Side-chain changes in a minibinder against a Mop domain-containing protein

Target, a Mop domain-containing protein (possibly just one domain of it) from an unclassified Hydrogenophaga: MVWVQLRTPGGASLTASVTRESADLLGLAPGLEVLALCKATAVTVLSAARVATAVKGDAAAQRCSLEGRVERVAKGADRDEVVLALEVGGHWVGFAPHPSTARVGSRAVATMPYAAFVVGLVG

Starting binder, 64 residues: SAGVRFADSRGTVPVTSSDPRIQRAERRLSRKLRRYAFSDDADEPFRDAVLERNRELRRIRRES

The site combined exposed backbone with nonpolar side chains. The binder's two strands hydrogen-bonded to the target's backbone at R7 and along L32 to A36, close to the target's L6, T8, L14 and W92. The end of the binder's first helix and the following loop met the target's K39, A40, T41, R79, V93 and F95. Its second helix crossed the target's L37, K39 and V118, then reached E21, L25 and the chain's end, V119 to G123.

All mutations were made in the binder. The structures, and every verdict on whether binding rose, fell or held, came from computation rather than measurement.

1. The first variant changed F to W at position 46 and N to S at position 54, both in the second helix. F46 had rested against the target's L37, K39 and V118, while N54 had touched G120 and hydrogen-bonded to the backbone of V119 and L121. Against the target, the pair made for a worse predicted binder. W46 reached the target's C38 but lost V118, and S54 touched L25 and L121 but lost the bond to V119. The bulkier ring may have fitted poorly, or serine may have been too short to bridge the backbone groups. The starting design was kept.

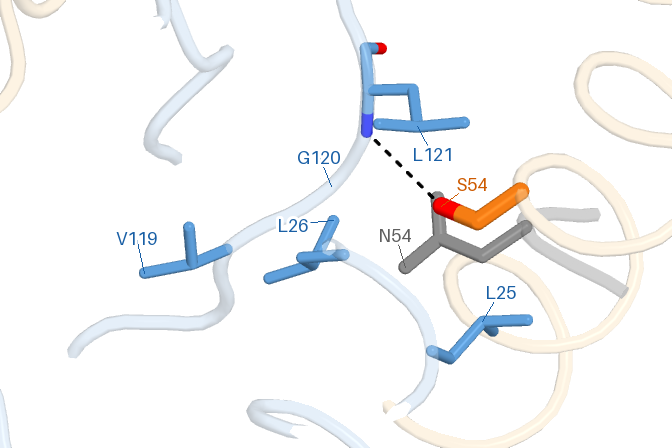
N to S at binder position 54, with the old side chain gray, the new one orange, and the target's L25, L26, V119, G120 and L121 blue. Dashes in these pictures mark polar contacts in a single prediction; some don't hold up in repeat predictions, and the text doesn't count them.

2. Next came R to D at position 55, in the second helix. The arginine had formed a salt bridge with the target's E21 and leaned on L25. For this variant, we'd expect binding roughly on par with the best design so far. D55 lost the bridge and only grazed L25. Since even a charge reversal was tolerated, the bridge probably contributed little, as is common for charge pairs exposed to water. The mutation was not retained.

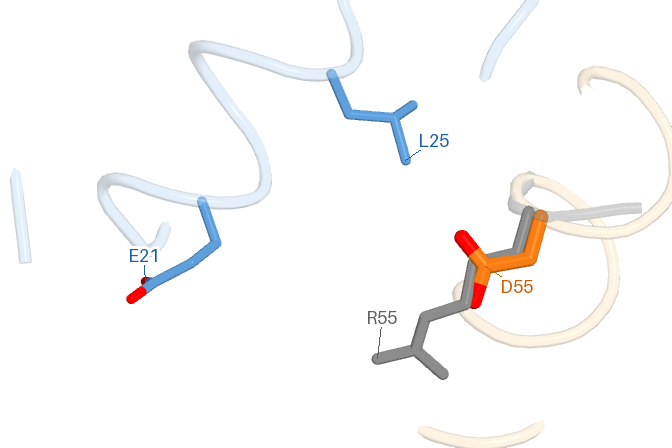
R to D at binder position 55, beside the target's E21 and L25.

3. This variant changed D to S at position 43 and F to L at position 46, in the second helix. D43 had formed a salt bridge with the target's K39, and F46 had covered L37, K39 and V118. The modelled interaction lost a great deal of strength against the best design so far. S43 hardly reached K39, and L46 made no lasting contact with the target. Losing both the charge partner and the broad ring around one lysine plausibly explained the drop, though their shares could not be separated. Both mutations were discarded.

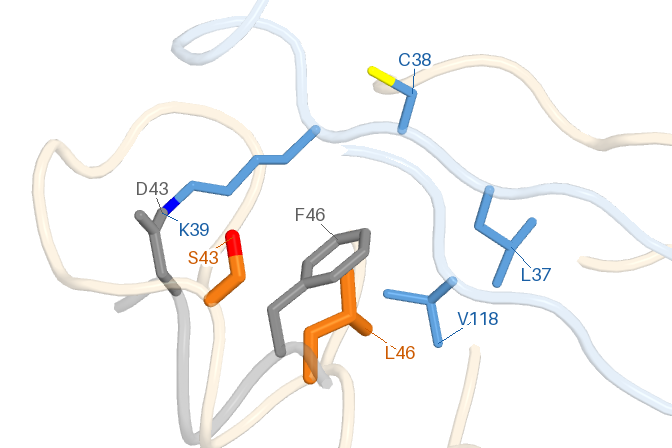
F to L at binder position 46 and D to S at position 43, with the target's L37, C38, K39 and V118.

4. Here A went to L at position 7, in the second strand, and R to Y at position 53, in the second helix. A7 had touched the target's L35 and L37 and used its backbone to hydrogen-bond with A36 and W92. R53 had bonded to the backbone of the target's L121. Carrying both mutations, the binder was predicted to bind better than the best design so far. L7 lay against the target's A36 and W92, while the binder's F6 took over the bond to A36 and left T8 and L14, suggesting that the strand had shifted. Y53 kept the bond to the target's L121, added one to the G123 backbone and rested against L121. Either new side chain could have helped by covering nonpolar surface. Both were carried forward.

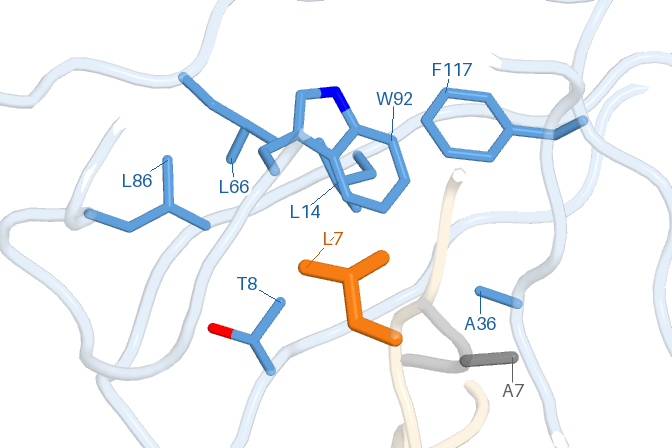
A to L at binder position 7, among the target's T8, L14, A36, L66, L86, W92 and F117.

5. The next mutation was G to E at position 3, in the first strand. The glycine had made backbone hydrogen bonds with the target's L32 and V34. Taken on its own, the change appeared about neutral for predicted binding. E3 preserved those bonds and added contacts with the target's R7, G31 and E33. The position seemed to have room for a side chain but to work mainly through its backbone. Glycine stayed.

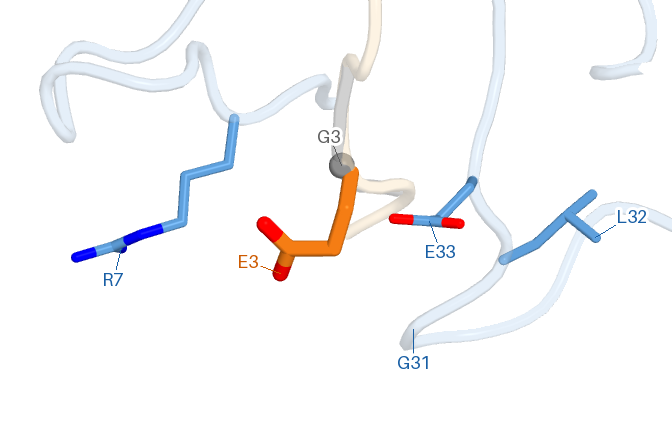
G to E at binder position 3, near the target's R7, G31, L32 and E33.

6. This variant changed D to F at position 8, in the second strand, and R to M at position 47, in the second helix. D8 had paired through its backbone with the target's A36 and C38, and R47 had touched V118 and hydrogen-bonded to the A115 backbone. Against the target, these mutations made for a worse computed binder. F8 kept the pairing and reached the target's L37, while M47 kept V118 but lost the bond to A115. The binder's S9 also lost touch with the target's C38, so the large ring may have disturbed its neighbor, although the methionine could equally have been responsible. Neither was kept.

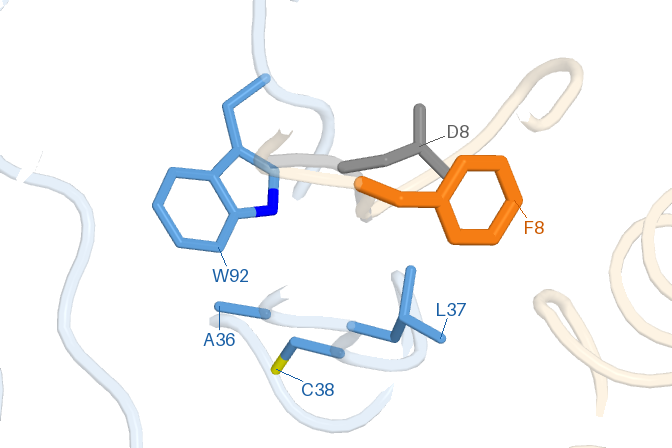
D to F at binder position 8, with the target's A36, L37, C38 and W92.

7. Next, L went to E at position 7, in the second strand, and R to L at position 58, in the second helix. L7 had touched the target's A36 and W92, and R58 had lain against L25 and L121 while bonding to the L25 backbone. We'd expect this variant to bind about as strongly as the best design so far. E7 touched the target's T8 and W92, and L58 kept both leucine contacts without the hydrogen bond. The carbon portions of the new side chains may have substituted adequately for the old, or opposing effects may have cancelled. The variant was set aside.

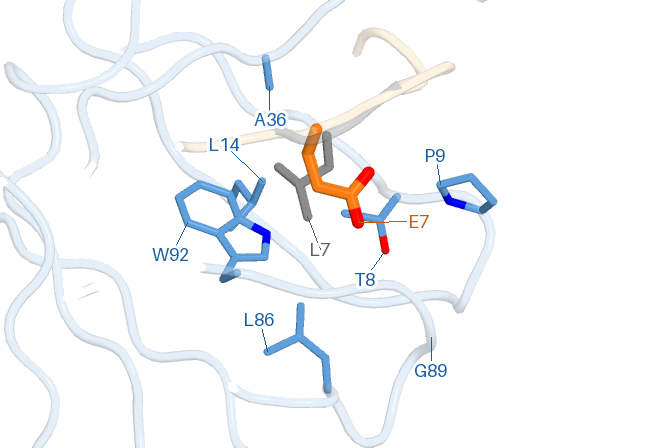
L to E at binder position 7, with the target's T8, P9, L14, A36, L86, G89 and W92.

8. This variant combined S to G at position 9, in the loop after the second strand, with F to W at position 46. S9 had touched the target's C38 and W92 and hydrogen-bonded to the backbone of A40 and V93. F46 had covered the target's L37, C38, K39 and V118. The predicted interaction was far weaker than that of the best design so far. W46 kept the same partners, but G9 only brushed the target's H91, W92 and V93. The binder's D8 also lost its pairing with A36 and C38 of the target. A flexible glycine may have loosened the strand, yet tryptophan had now appeared in two variants with weaker predictions and could not be cleared. Both were dropped.

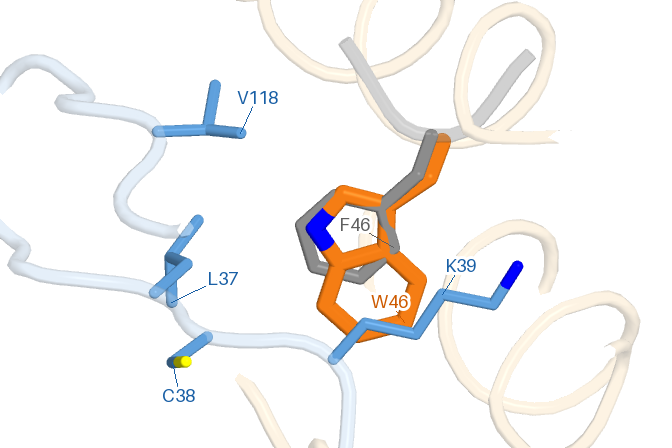
F to W at binder position 46, against the target's L37, C38, K39 and V118.

9. Here V went to I at position 4, in the first strand, and D to S at position 8, in the second. The valine had touched the target's L6, R7 and A36, with a backbone bond to R7, and D8 had paired with A36 and C38. With both mutations, the binder was expected to bind better than the best design so far. I4 kept the valine's contacts and extended to the target's T8 and L14, while S8 preserved the pairing. The extra carbon may have filled the nonpolar patch more fully, and removing a charge beside the paired strands may also have helped. The binder's R47 lost its bond to the target's A115, suggesting that bond was dispensable. Both mutations were carried forward.

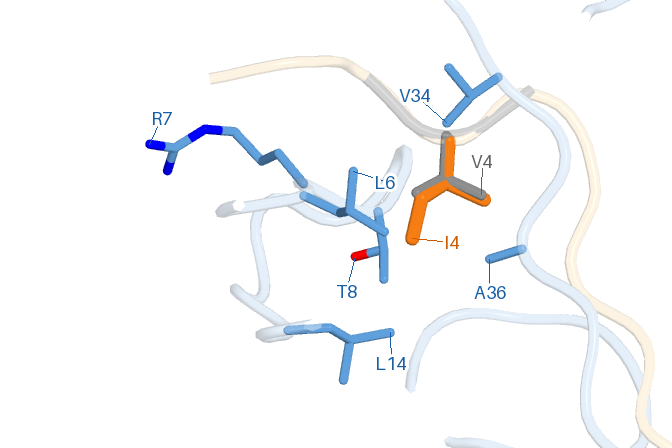
V to I at binder position 4, among the target's L6, R7, T8, L14, V34 and A36.

10. The next mutation was R to N at position 10, in the loop after the second strand, where arginine had leaned on the target's V93. By itself, this change appeared to favor binding in the prediction. N10 only skimmed the target's C38 and V93, and farther away the binder's E26 gained contact with G123. The contacts did not readily explain the gain, though a shorter, uncharged residue may have suited the loop. N10 was carried forward.

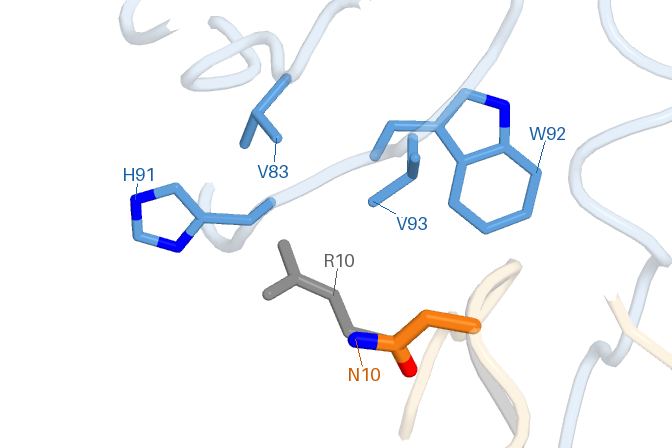
R to N at binder position 10, near the target's V83, H91, W92 and V93.

11. This variant changed I to A at position 4 and A to F at position 37, at the end of the first helix. I4 had touched the target's L6, R7, T8, L14 and A36, and A37 had made backbone bonds with A40 and T41. Against the target, the pair made for a much worse predicted binder. A4 kept only the contact with the target's L6 and the backbone bond to R7. F37 touched the target's K39 but lost the bond to T41. An underfilled patch at one position and crowding at the other were both plausible causes. Neither mutation was retained.

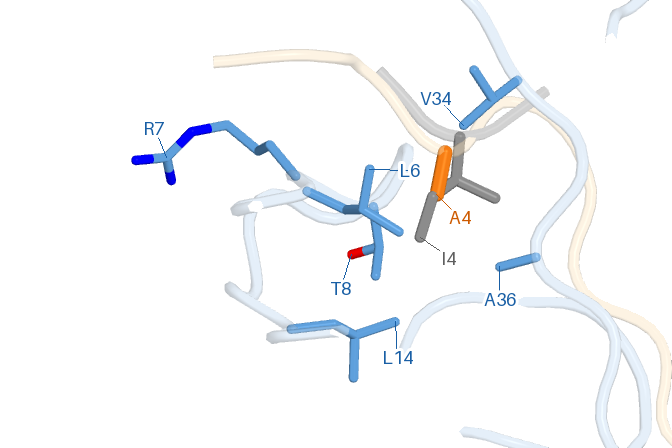
I to A at binder position 4, with the target's L6, R7, T8, L14, V34 and A36.

12. Next came I to V at position 22, in the first helix, and R to N at position 55. I22 had touched the target's G123, and R55 had still held its salt bridge with E21 and its contact with L25. For this variant, expected binding was about level with the best design so far. V22 still reached the target's G123, whereas N55 lost the bridge and scarcely met L25. This agreed with variant 2 in suggesting that the bridge mattered little. The best design so far was unchanged.

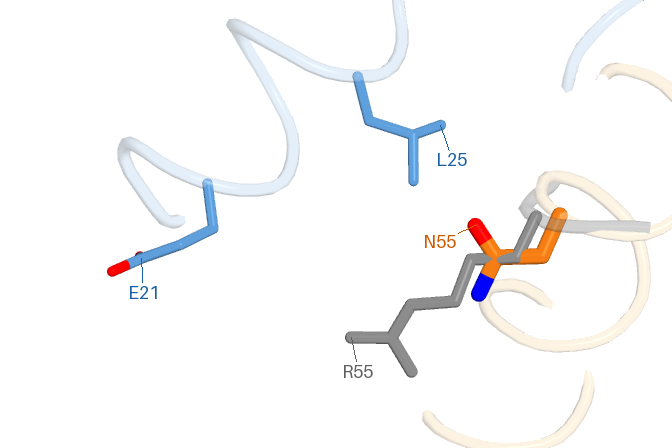
R to N at binder position 55, beside the target's E21 and L25.

13. In the strands, A went to W at position 2 and L to V at position 7. A2 had made backbone bonds with the target's Q5 and R7, and L7 had rested on W92. The computed interaction lost much of its strength relative to the best design so far. W2 kept its backbone bonds, added one to the target's A29, and reached in among V4, L6, L26, L28, L32, V34 and V119. V7 still touched the target's W92 and bonded to it through the backbone. The added contacts did not explain the loss, unless the ring was intruding where the target's own side chains needed to sit. Both mutations were discarded.

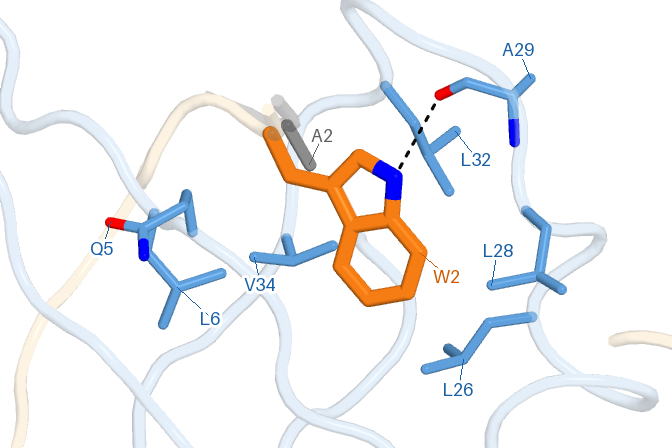
A to W at binder position 2, among the target's Q5, L6, L26, L28, A29, L32 and V34.

14. This variant made only the change from A to W at position 2, where alanine had paired with the backbone of the target's Q5 and R7. Carrying it, the binder was predicted to bind worse than the best design so far. W2 kept the pairing and entered the same nonpolar cluster. Tryptophan alone therefore carried a predicted cost, perhaps from crowding, and the larger drop in variant 13 suggested that valine at position 7 had added to it. Alanine stayed.

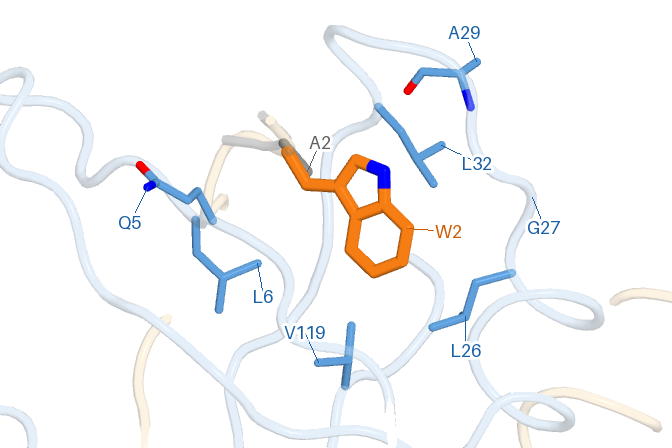
A to W at binder position 2, with the target's Q5, L6, L26, G27, A29, L32 and V119.

15. G to E at position 3 was tried again, now in the updated binder, where glycine still paired with the target's L32 and V34. Taken on its own, the mutation appeared to leave predicted binding about the same. E3 kept the pairing, touched the target's R7 and G31, and this time formed a salt bridge with R7. As at position 55, a charge pair seemed to offer little net benefit. The mutation was not adopted.

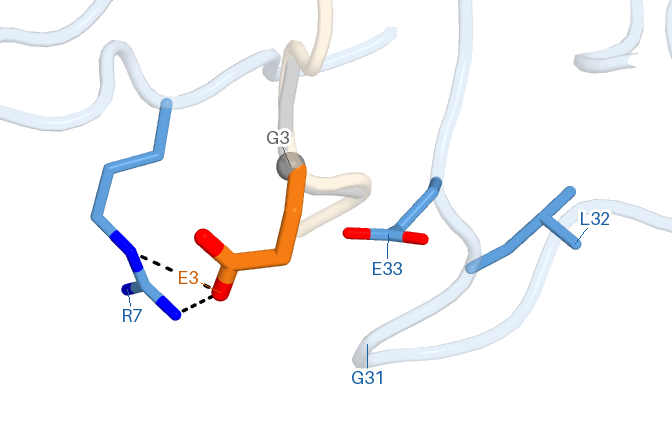
G to E at binder position 3, beside the target's R7, G31, L32 and E33.

16. This variant changed A to G at position 37 and D to E at position 40, in the loop between the helices. A37 had bonded to the backbone of the target's A40 and T41, and D40 had formed a salt bridge with R79. Against the target, the two made for a worse modelled binder. All those interactions survived and E40 also touched the target's T41, although the binder's F38 lost contact with E81. The contacts gave no clear explanation, but glycine may have destabilized the helix end, or the longer glutamate may have displaced the loop. Neither was kept.

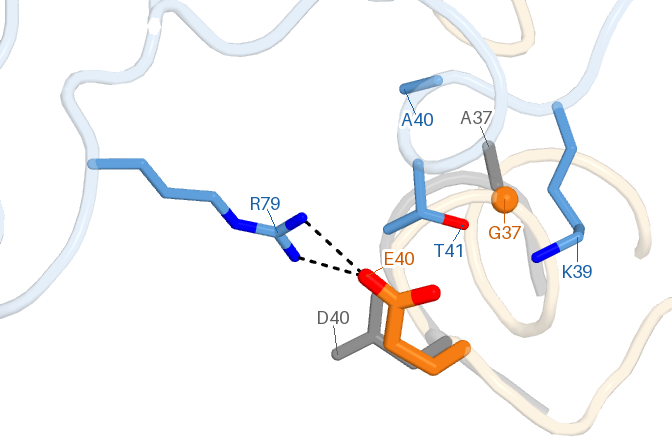
A to G at binder position 37 and D to E at position 40, with the target's K39, A40, T41 and R79.

The best design overall was variant 10, which differed from the start by I4, L7, S8, N10 and Y53. It was predicted to bind far better than the starting design, and its interface was modelled with confidence.

Final binder: SAGIRFLSSNGTVPVTSSDPRIQRAERRLSRKLRRYAFSDDADEPFRDAVLEYNRELRRIRRES

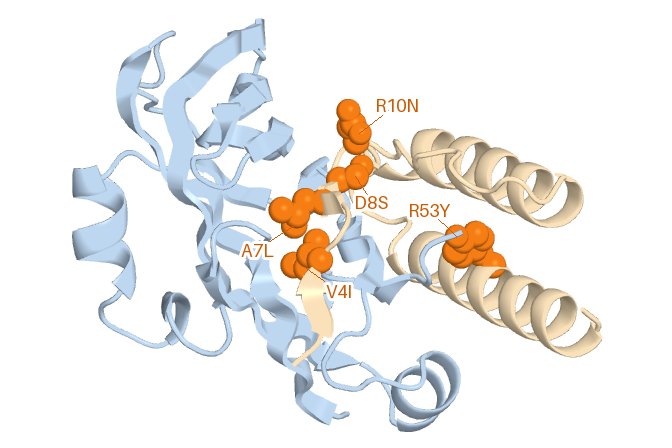
The whole final complex, with the target pale blue, the binder pale orange, and side chains that differ from the start as orange spheres.

The predictions favored a binder whose strands paired with the target's backbone at Q5, R7 and L32 to C38, carrying side chains of fitting size. That meant a small residue at binder position 2, isoleucine at 4 against the target's L6, T8 and L14, and leucine at 7 against W92, though glutamate was tolerated there in one pairing. It also meant small polar residues at binder positions 8 to 10, with S9 bonded to the target's V93 backbone, and A37 and D40 near the target's A40, T41 and R79.

Along the binder's second helix, the predictions favored D43 beside the target's K39, F46 over L37 and V118, and Y53 and N54 offering hydrogen bonds to the target's final backbone stretch. Most of these preferences came from paired mutations, so individual credit remained uncertain. Salt bridges from binder positions 3 and 55 made little predicted difference. The clearest single thing to avoid was tryptophan at binder position 2. Variants with tryptophan or leucine at 46, glycine at 9 or 37, phenylalanine at 8 or 37, alanine at 4 or valine at 7 were also disfavored, each alongside another mutation.